# Varying a nanobody against a YCII-related protein

A tryptophan marks the site on this YCII-related domain-containing protein from Ignavibacteriota. It sits in a loop leading into a strand of acidic and branched residues, with helices alongside. The binder is a 124-residue nanobody, numbered sequentially rather than by an antibody scheme. All structures and binding outcomes here are computed, with nothing measured at the bench.

Target sequence: MHFIIIARDFKDEKALERRMAARTEHLKNADKLREEGKLVYAAALLNEEGKMAGSIMAVNFDSEAELNETWIKNEPYVLGKVWETVEINKAAPAPVTQDRK

Starting binder: QVQLVESGGGLVQAGDSLTLSCAASGRGYIIFVTGWFRQHPGKEREFVASIEAIGGSTYYADSVKGRFTISRDDVKNMVYLQMNSLKPEDTAVYYCAAGIRFGALLRAEEFDYWGQGTQVTVSS

Folding the sequences together gives this model.
């Protein structure tokens, strides 16, 4: 099942500092998801000042329950209080985003 | 949107036990905290219990501590409130609530989604 994850960071003055502190472990976890075929795309969402303030991730899991249990519960940006909210959307990839060349 | 549906309410006698269930469904946000609140006739909702999705930490109001147990089933996306040694003072409408922000949520205004409630009546 394909999911689009939209996460928004906390808005307190220390939120970006917490993001930077957790970023190395977040990227390691993202690499692991990629190797397992579970990560399709990831990007930081930027605010008007060009600073990181959220994340978008396109992922594959068998269910929302698996996504929560095997990823979110151990996600460095969750445990590090970087992401305040995490929106989950079931998604169907458009044909244009698959290998057409 | 997140939808919450309570079940398991009813009429029981003092000293009895009852289990309330909360089923969460719908698309939307990760639920980081699920809680139970209750509303006595003519009063505001009061906190009963809550459980965090991450780490499984539980919190209880003093009035129910030792008698009520909150638990979760992640596979079924269910949260339960086991109510033992019920007293007439426990008579209320019980509401399930969900918080989409990470953290310990103990106040009603901190929860983002609410069920419609289930009546629990404890006769003496």
């Amino acid at each position: 099942m394909h999911f689009i994850i939209i996460a928004r960071d906390f808005k307190d003055e220390k939120a970006l500092e917490r993001r930077m502190a957790a970023r190395t472990e977040h990227l390691k976890n993202a690499d692991k998801l990629r190797e397992e075929g579970k990560l399709v795309y990831a990007a930081a969402l930027l605010n008007e000042e060009g600073k990181m303030a959220g994340s978008i991730m396109a992922v594959n899991f068998d269910s929302e329950a698996e996504l929560n249990e095997t990823w979110i519960k151990n996600e460095p940006y969750v445990l590090g209080k970087v992401w305040e909210t995490v929106e989950i959307n079931k998604a169907a990839p458009a044909p244009v985003t698959q290998d057409r060349k | 949107q997140v939808q919450l549906v309570e079940s398991g309410g009813g009429l029981v006698q003092a000293g009895d036990s009852l289990t309330l269930s909360c089923a969460a469904s719908g698309r939307g946000y990760i639920i980081f905290v699920t809680g139970w609140f209750r509303q006595h006739p003519g009063k505001e909702r009061e906190f009963v219990a809550s459980i965090e999705a991450i780490g499984g930490s539980t919190y209880y109001a003093d009035s129910v501590k030792g008698r009520f147990t909150i638990s979760r089933d992640d596979v079924k996306n269910m949260v339960y409130l086991q109510m033992n040694s019920l007293k007439p003072e426990d008579t209320a409408v019980y509401y399930c609530a969900a918080g989409i922000r990470f953290g310990a949520l103990l106040r009603a205004e901190e929860f983002d989604y609410w069920g419609q409630g289930t009546q629990v009546t404890v006769s003496s």

Binder residues G28, I30 and F102 form backbone hydrogen bonds with I88, V86 and E84, respectively, on the target strand. Each variant is made from and compared with the reference, the best design so far, initially the starting binder.

## R101→N

Binder R101, in CDR3, rests against target E84. The predicted effect of asparagine is to reduce binding sharply relative to the reference. The variant cannot be placed reliably on the target. Arginine's reach, its positive charge near a glutamate, or both may matter.

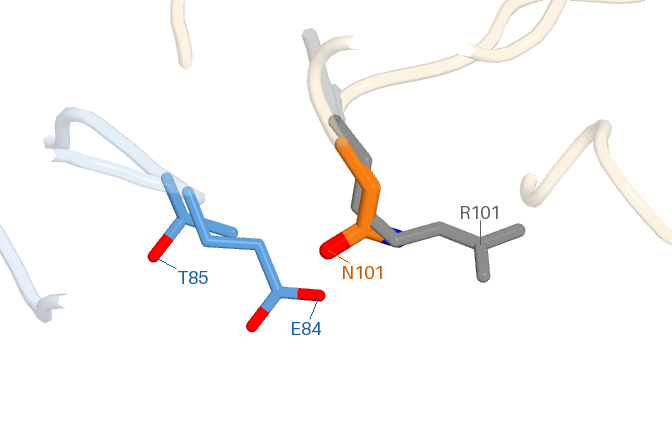
R101→N near target E84 and T85, with the old side chain gray, the new one orange and target residues blue. In every panel, a dashed line is a polar contact in that particular model; the text counts only contacts that most of the models share.

## I100→T + R101→H

Binder I100 grazes target E84 and T85, while R101 lies against E84. The computed outcome for this pair, compared with the reference, is a large loss. No dependable binding geometry emerges. Threonine removes hydrophobic surface and histidine gives up most of the charge, but their effects cannot be separated.

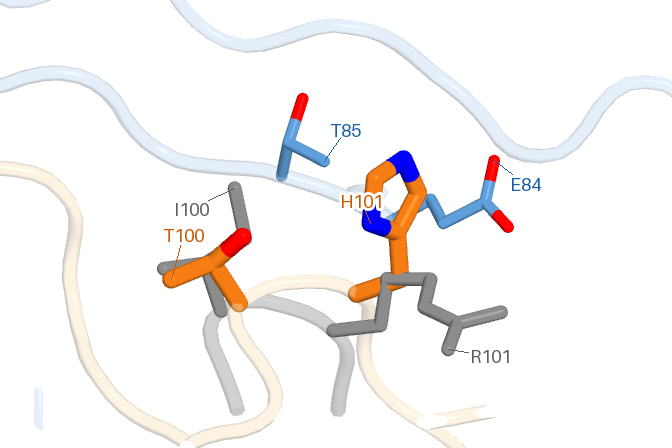
I100→T + R101→H beside target E84 and T85.

## R101→Q

Glutamine replaces the binder arginine that meets target E84. With this change, predicted binding falls below the reference. Q101 only brushes target E84 and T85. The loss is milder than with the shorter asparagine, suggesting that length helps, although neither neutral amide replaces arginine.

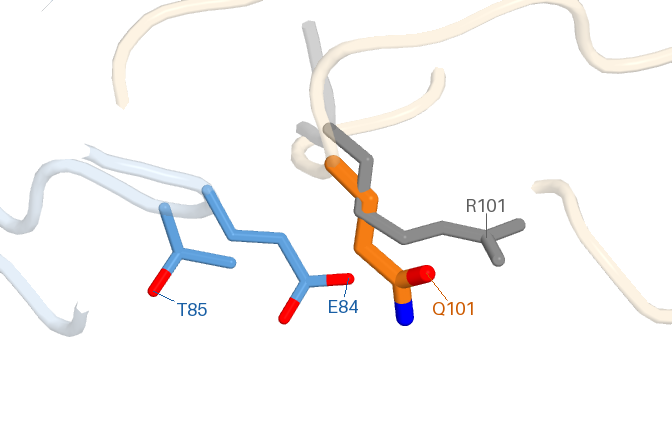
R101→Q beside target E84 and T85.

## F32→M + F102→Y

Binder F32, in CDR1, contacts target V86; F102, in CDR3, contacts target K81 and bonds to the E84 backbone. Carrying both changes, the binder forms a modelled interaction far weaker than the reference's. Its placement is uncertain. Either the lost ring at 32 or the added hydroxyl at 102 could be responsible.

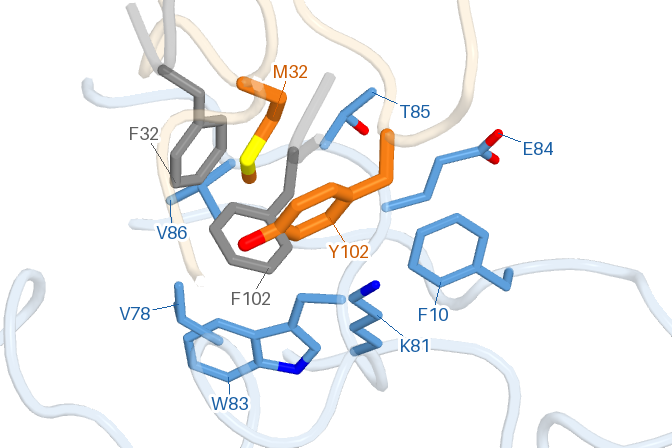
F32→M + F102→Y among target residues including K81, W83, E84 and V86.

## Y29→N

Binder Y29, in CDR1, lies across target T85 and E87. What asparagine is predicted to do is cut binding far below the reference. No well-defined complex results. A small amide probably cannot cover the strand as a ring does.

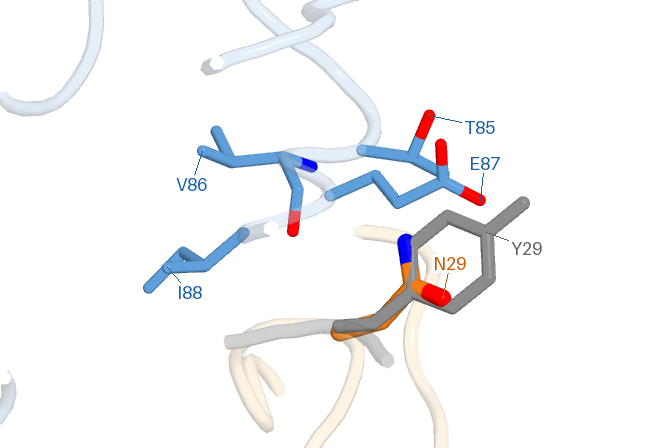
Y29→N alongside target T85 through I88.

## Y29→D + F32→L

Binder Y29 covers target T85 and E87, and F32 meets target V86. Against the reference, the computed result is a heavy loss. The binder finds no convincing position. Two rings disappear, and aspartate may repel target E87, but neither change is isolated here.

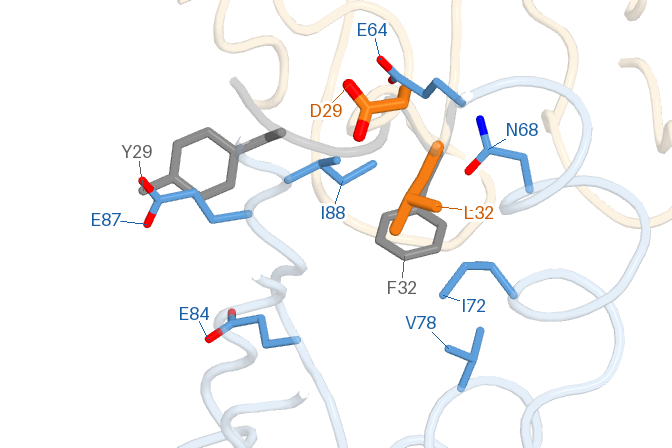
Y29→D + F32→L laid onto the earlier design's pose, with target residues including I72, V78 and E87.

## G28→H

Binder G28, in CDR1, makes a backbone hydrogen bond with target I88. With histidine in place, binding is expected to stay at about the reference level. The bond persists and the ring adds no steady contact, so glycine stays.

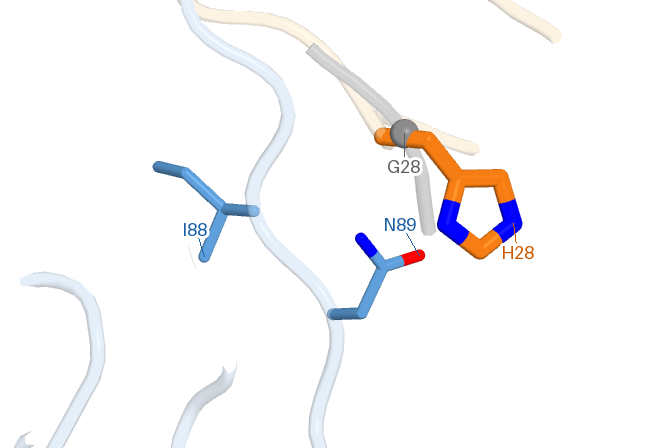
G28→H near target I88 and N89.

## Y29→H + F102→G

Binder Y29 touches target T85 and E87, while F102 touches target K81 and bonds to E84. Carrying this pair, the binder forms a predicted interaction that roughly matches the reference, which is retained.

H29 sits against target V86 and E87. G102 loses the K81 contact but keeps the backbone bond. Histidine may stand in for tyrosine as a flat ring, and the phenyl group at 102 looks dispensable, though the two changes could offset each other.

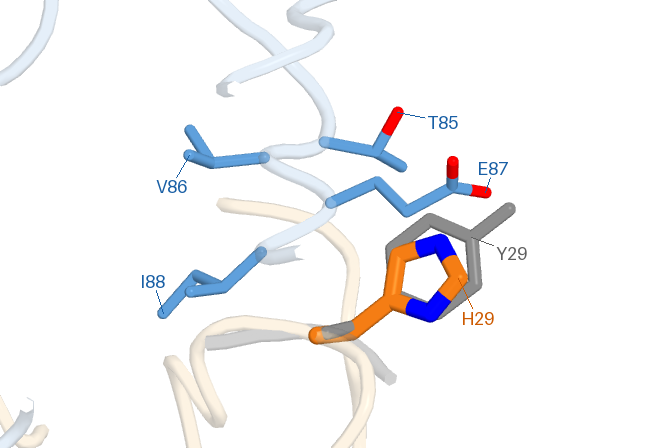
Y29→H alongside target T85 through I88.

## I100→L

Binder I100 makes glancing contact with target E84 and T85. The modelled effect of leucine is to reduce binding relative to the reference. The bound arrangement becomes uncertain. These side chains are the same size, so isoleucine's branching near the backbone may help shape CDR3.

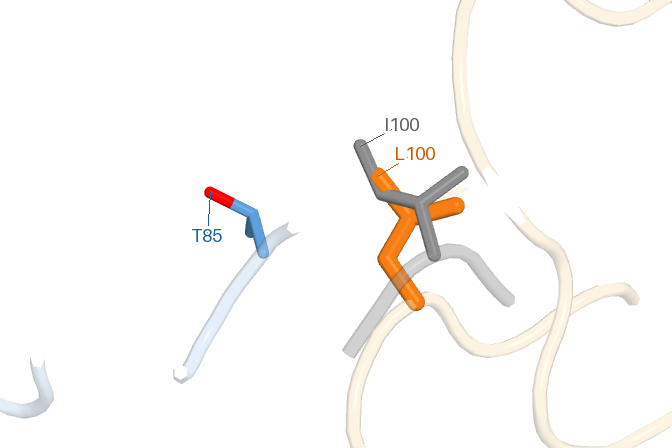
I100→L near target T85.

## V33→S

Binder V33, in CDR1, has no consistent contact with the target. The predicted outcome for serine, compared with the reference, is a gain, and S33 is carried forward. Serine makes no steady contact either, so the interface does not explain the result. An indirect effect on loop shape is possible.

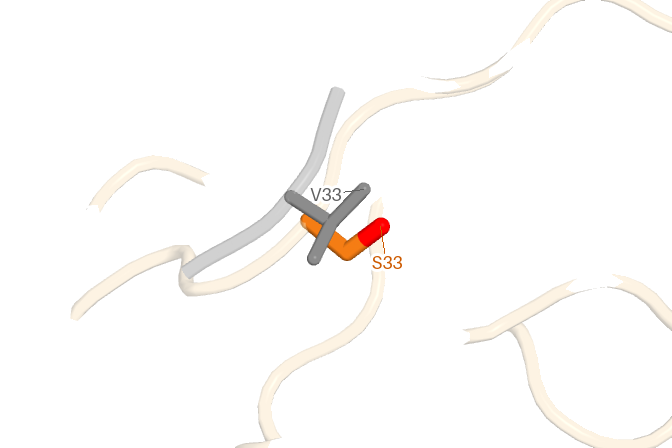
V33→S, with no target residue close enough to be drawn.

## G28→I

In the reference, now bearing S33, binder G28 still bonds to the target I88 backbone. With isoleucine there, predicted binding is greatly reduced. The bond survives, and binder R27 gains a salt bridge to target E64, so the contacts do not account for the loss. A branched side chain may strain this part of the loop.

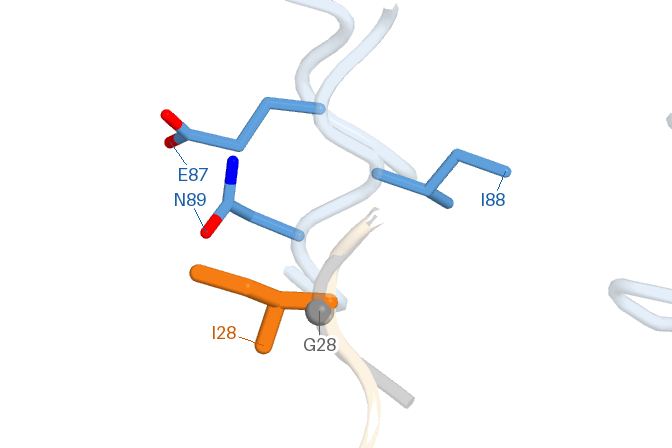
G28→I near target E87, I88 and N89.

## G28→Y

Tyrosine replaces the binder glycine paired with target I88. Carrying it, the binder forms a computed interaction weaker than the reference's. The backbone bond remains, and binder Y29 gains a hydrogen bond to target E87. Again an extra polar contact brings no net benefit, perhaps because the loop pays a conformational cost.

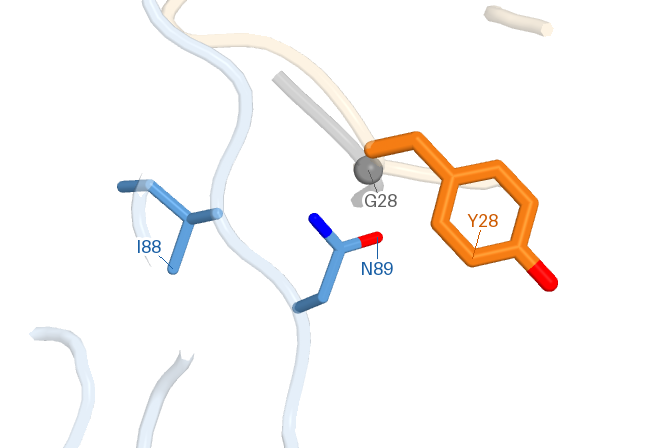
G28→Y near target I88 and N89.

## F102→V

In the current reference, binder F102 touches target F10 and K81 and bonds to the E84 backbone. What valine does to predicted binding is improve it, and V102 joins the reference.

Valine keeps the backbone bond and the F10 contact, and nestles against target E84 in place of K81. Binder F32 also gains contact with target I72. A compact side chain may let the loops settle better, consistent with the earlier tolerance of glycine here in a paired change.

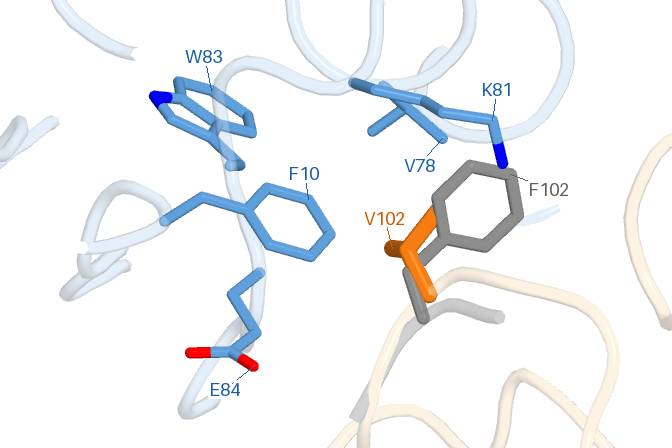
F102→V among target F10, V78, K81, W83 and E84.

## G28→S + I30→T

Binder G28 bonds to target I88, while I30 sits among target I72, V86 and I88 and bonds to the V86 backbone. The computed outcome, set against the reference, is a large loss.

Both backbone bonds disappear. S28 merely skims target N89, and T30 meets target E87. Binder Y29 loses target T85 and V86, and V102 no longer presses against E84. A polar threonine plausibly suits the hydrophobic patch poorly, though serine may contribute.

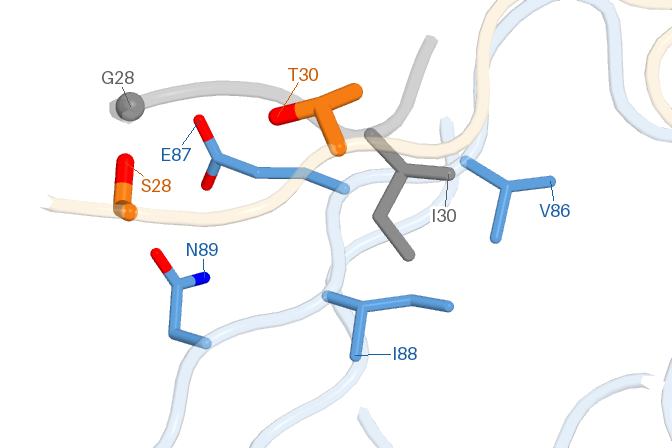
G28→S + I30→T near target V86 through N89, with the old binder laid onto the new pose.

## R101→N + V102→E

Binder R101 and V102 both contact target E84; V102 also bonds to its backbone and touches target F10. With both changes applied, binding is expected to drop far below the reference. No trustworthy complex emerges. Asparagine was already costly alone, so any added repulsion between the new glutamate and target E84 remains conjecture.

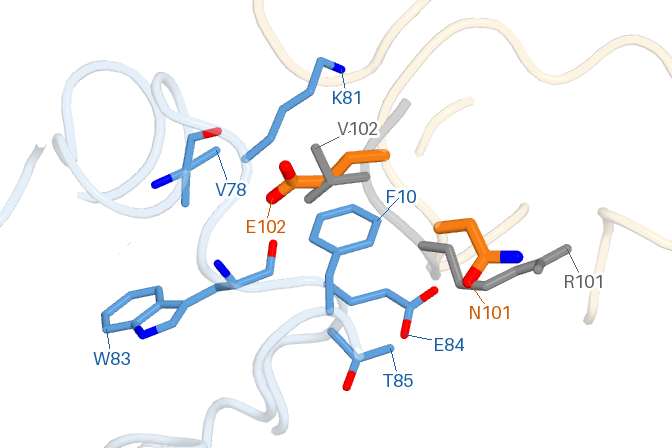
R101→N + V102→E laid onto the earlier design's pose, with target residues including F10, K81 and E84.

## G28→A

Alanine adds a methyl group where binder G28 pairs with target I88. Carrying it, the binder forms a predicted interaction far weaker than the reference's. Its position is unresolved. Size alone cannot explain this, since tyrosine cost less and histidine was tolerated, both in earlier references. Glycine's flexibility may matter to a degree that depends on the surrounding sequence.

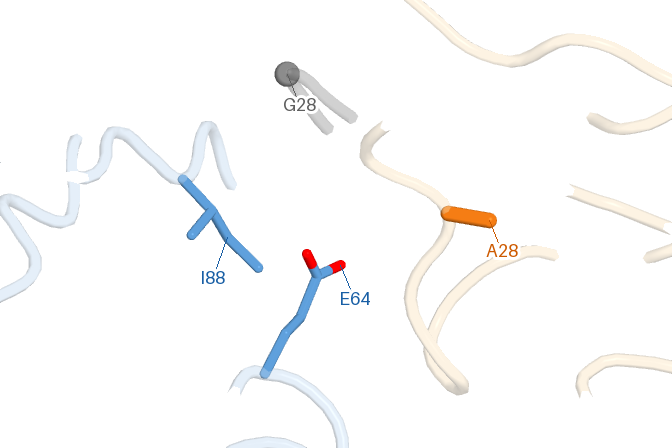
G28→A laid onto the earlier design's pose, with target E64 and I88.

## I30→L

Binder I30 contacts target I72, V86 and I88 and pairs with the V86 backbone. The computed effect of leucine is a steep reduction in binding from the reference. The variant has no clear placement. Hydrophobicity is preserved, so the patch seems to need isoleucine's shape, or its preference for an extended backbone.

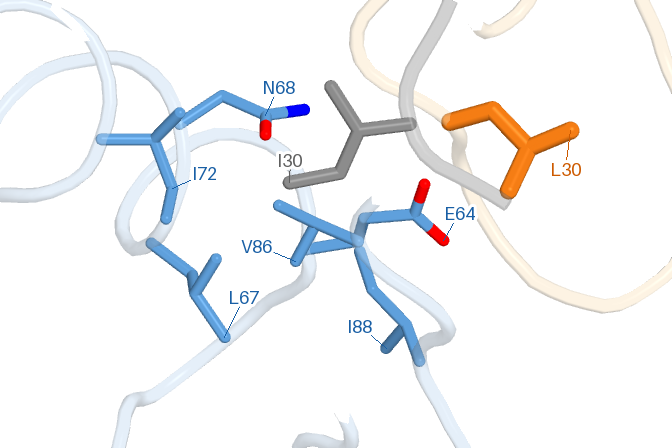
I30→L laid onto the earlier design's pose, with target residues including I72, V86 and I88.

## A53→W + I54→V

In CDR2, binder A53 has no lasting target contact, and I54 leans on target K73. The predicted outcome against the reference is a gain, and both changes are kept.

W53 spreads over target N68, I72 and K73, while V54 meets target V78. The broad indole probably covers helical surface beyond alanine's reach, and the smaller valine may make room for it. Neither change is tested alone, so the credit belongs to the pair.

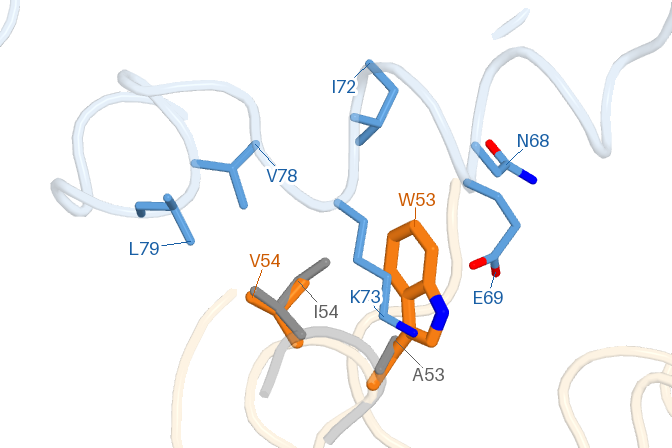
A53→W + I54→V beside target residues including N68, I72, K73 and V78.

## G28→I with W53 and V54 present

Binder G28 retains its backbone bond to target I88 in the updated reference. With isoleucine substituted, modelled binding is greatly reduced. This time the binder cannot be positioned with confidence. The CDR2 and CDR3 changes apparently do not offset the cost of isoleucine here.

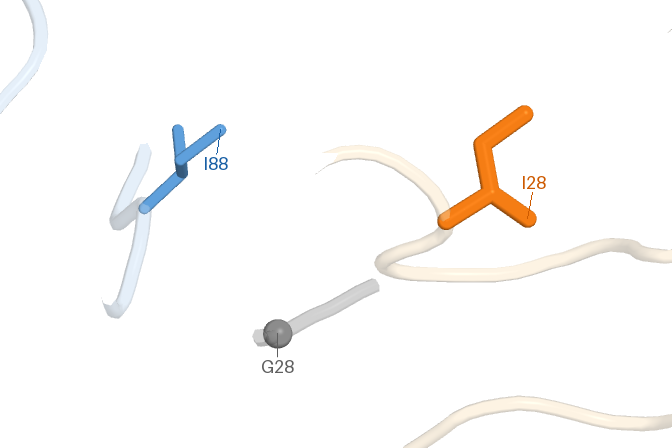
G28→I laid onto the earlier design's pose, with target I88.

## The resulting design

The best design carries V33→S + A53→W + I54→V + F102→V. Its predicted binding is far better than the starting binder's, and its interface is modelled with confidence.

Final sequence: QVQLVESGGGLVQAGDSLTLSCAASGRGYIIFSTGWFRQHPGKEREFVASIEWVGGSTYYADSVKGRFTISRDDVKNMVYLQMNSLKPEDTAVYYCAAGIRVGALLRAEEFDYWGQGTQVTVSS

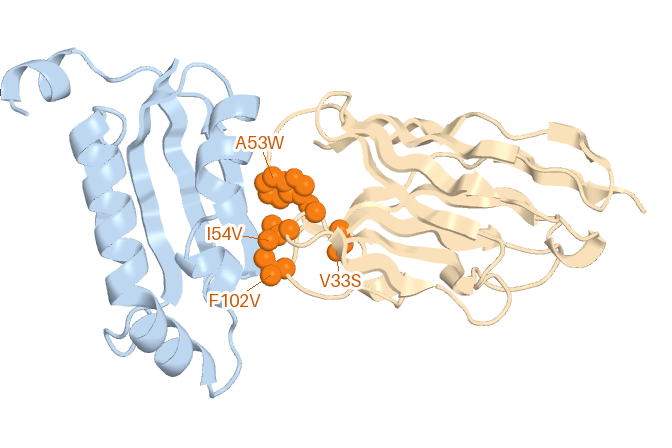
The whole final complex, with the target pale blue, the binder pale orange and side chains that differ from the start as orange spheres.

## What this target wants

The predictions favor backbone hydrogen bonds from binder positions 28, 30 and 102 to target I88, V86 and E84, surrounded by well-fitted side chains. In CDR1, that means glycine at 28, a ring at 29 to lie over the strand, and isoleucine at 30 for the patch of target I72, V86 and I88. Binder F32 covers target V78 and V86, although its importance is never tested alone. Serine is preferred to valine at 33 without any steady contact.

In CDR2, the predictions favor tryptophan at 53 together with valine at 54 against the target's helices. In CDR3, they favor isoleucine at 100 by target T85, a long, positive arginine at 101 by target E84, and a compact valine at 102 against target F10 and E84.

They disfavor shorter, neutral residues at 101, asparagine at 29, and most replacements of G28, even those that add a polar contact elsewhere. Variants with an acid at 29 or 102, or threonine at 30, also fare badly, though always alongside another change. Even leucine for isoleucine, at 30 or 100, lowers predicted binding, which suggests that hydrophobic residues here must also have a fitting shape.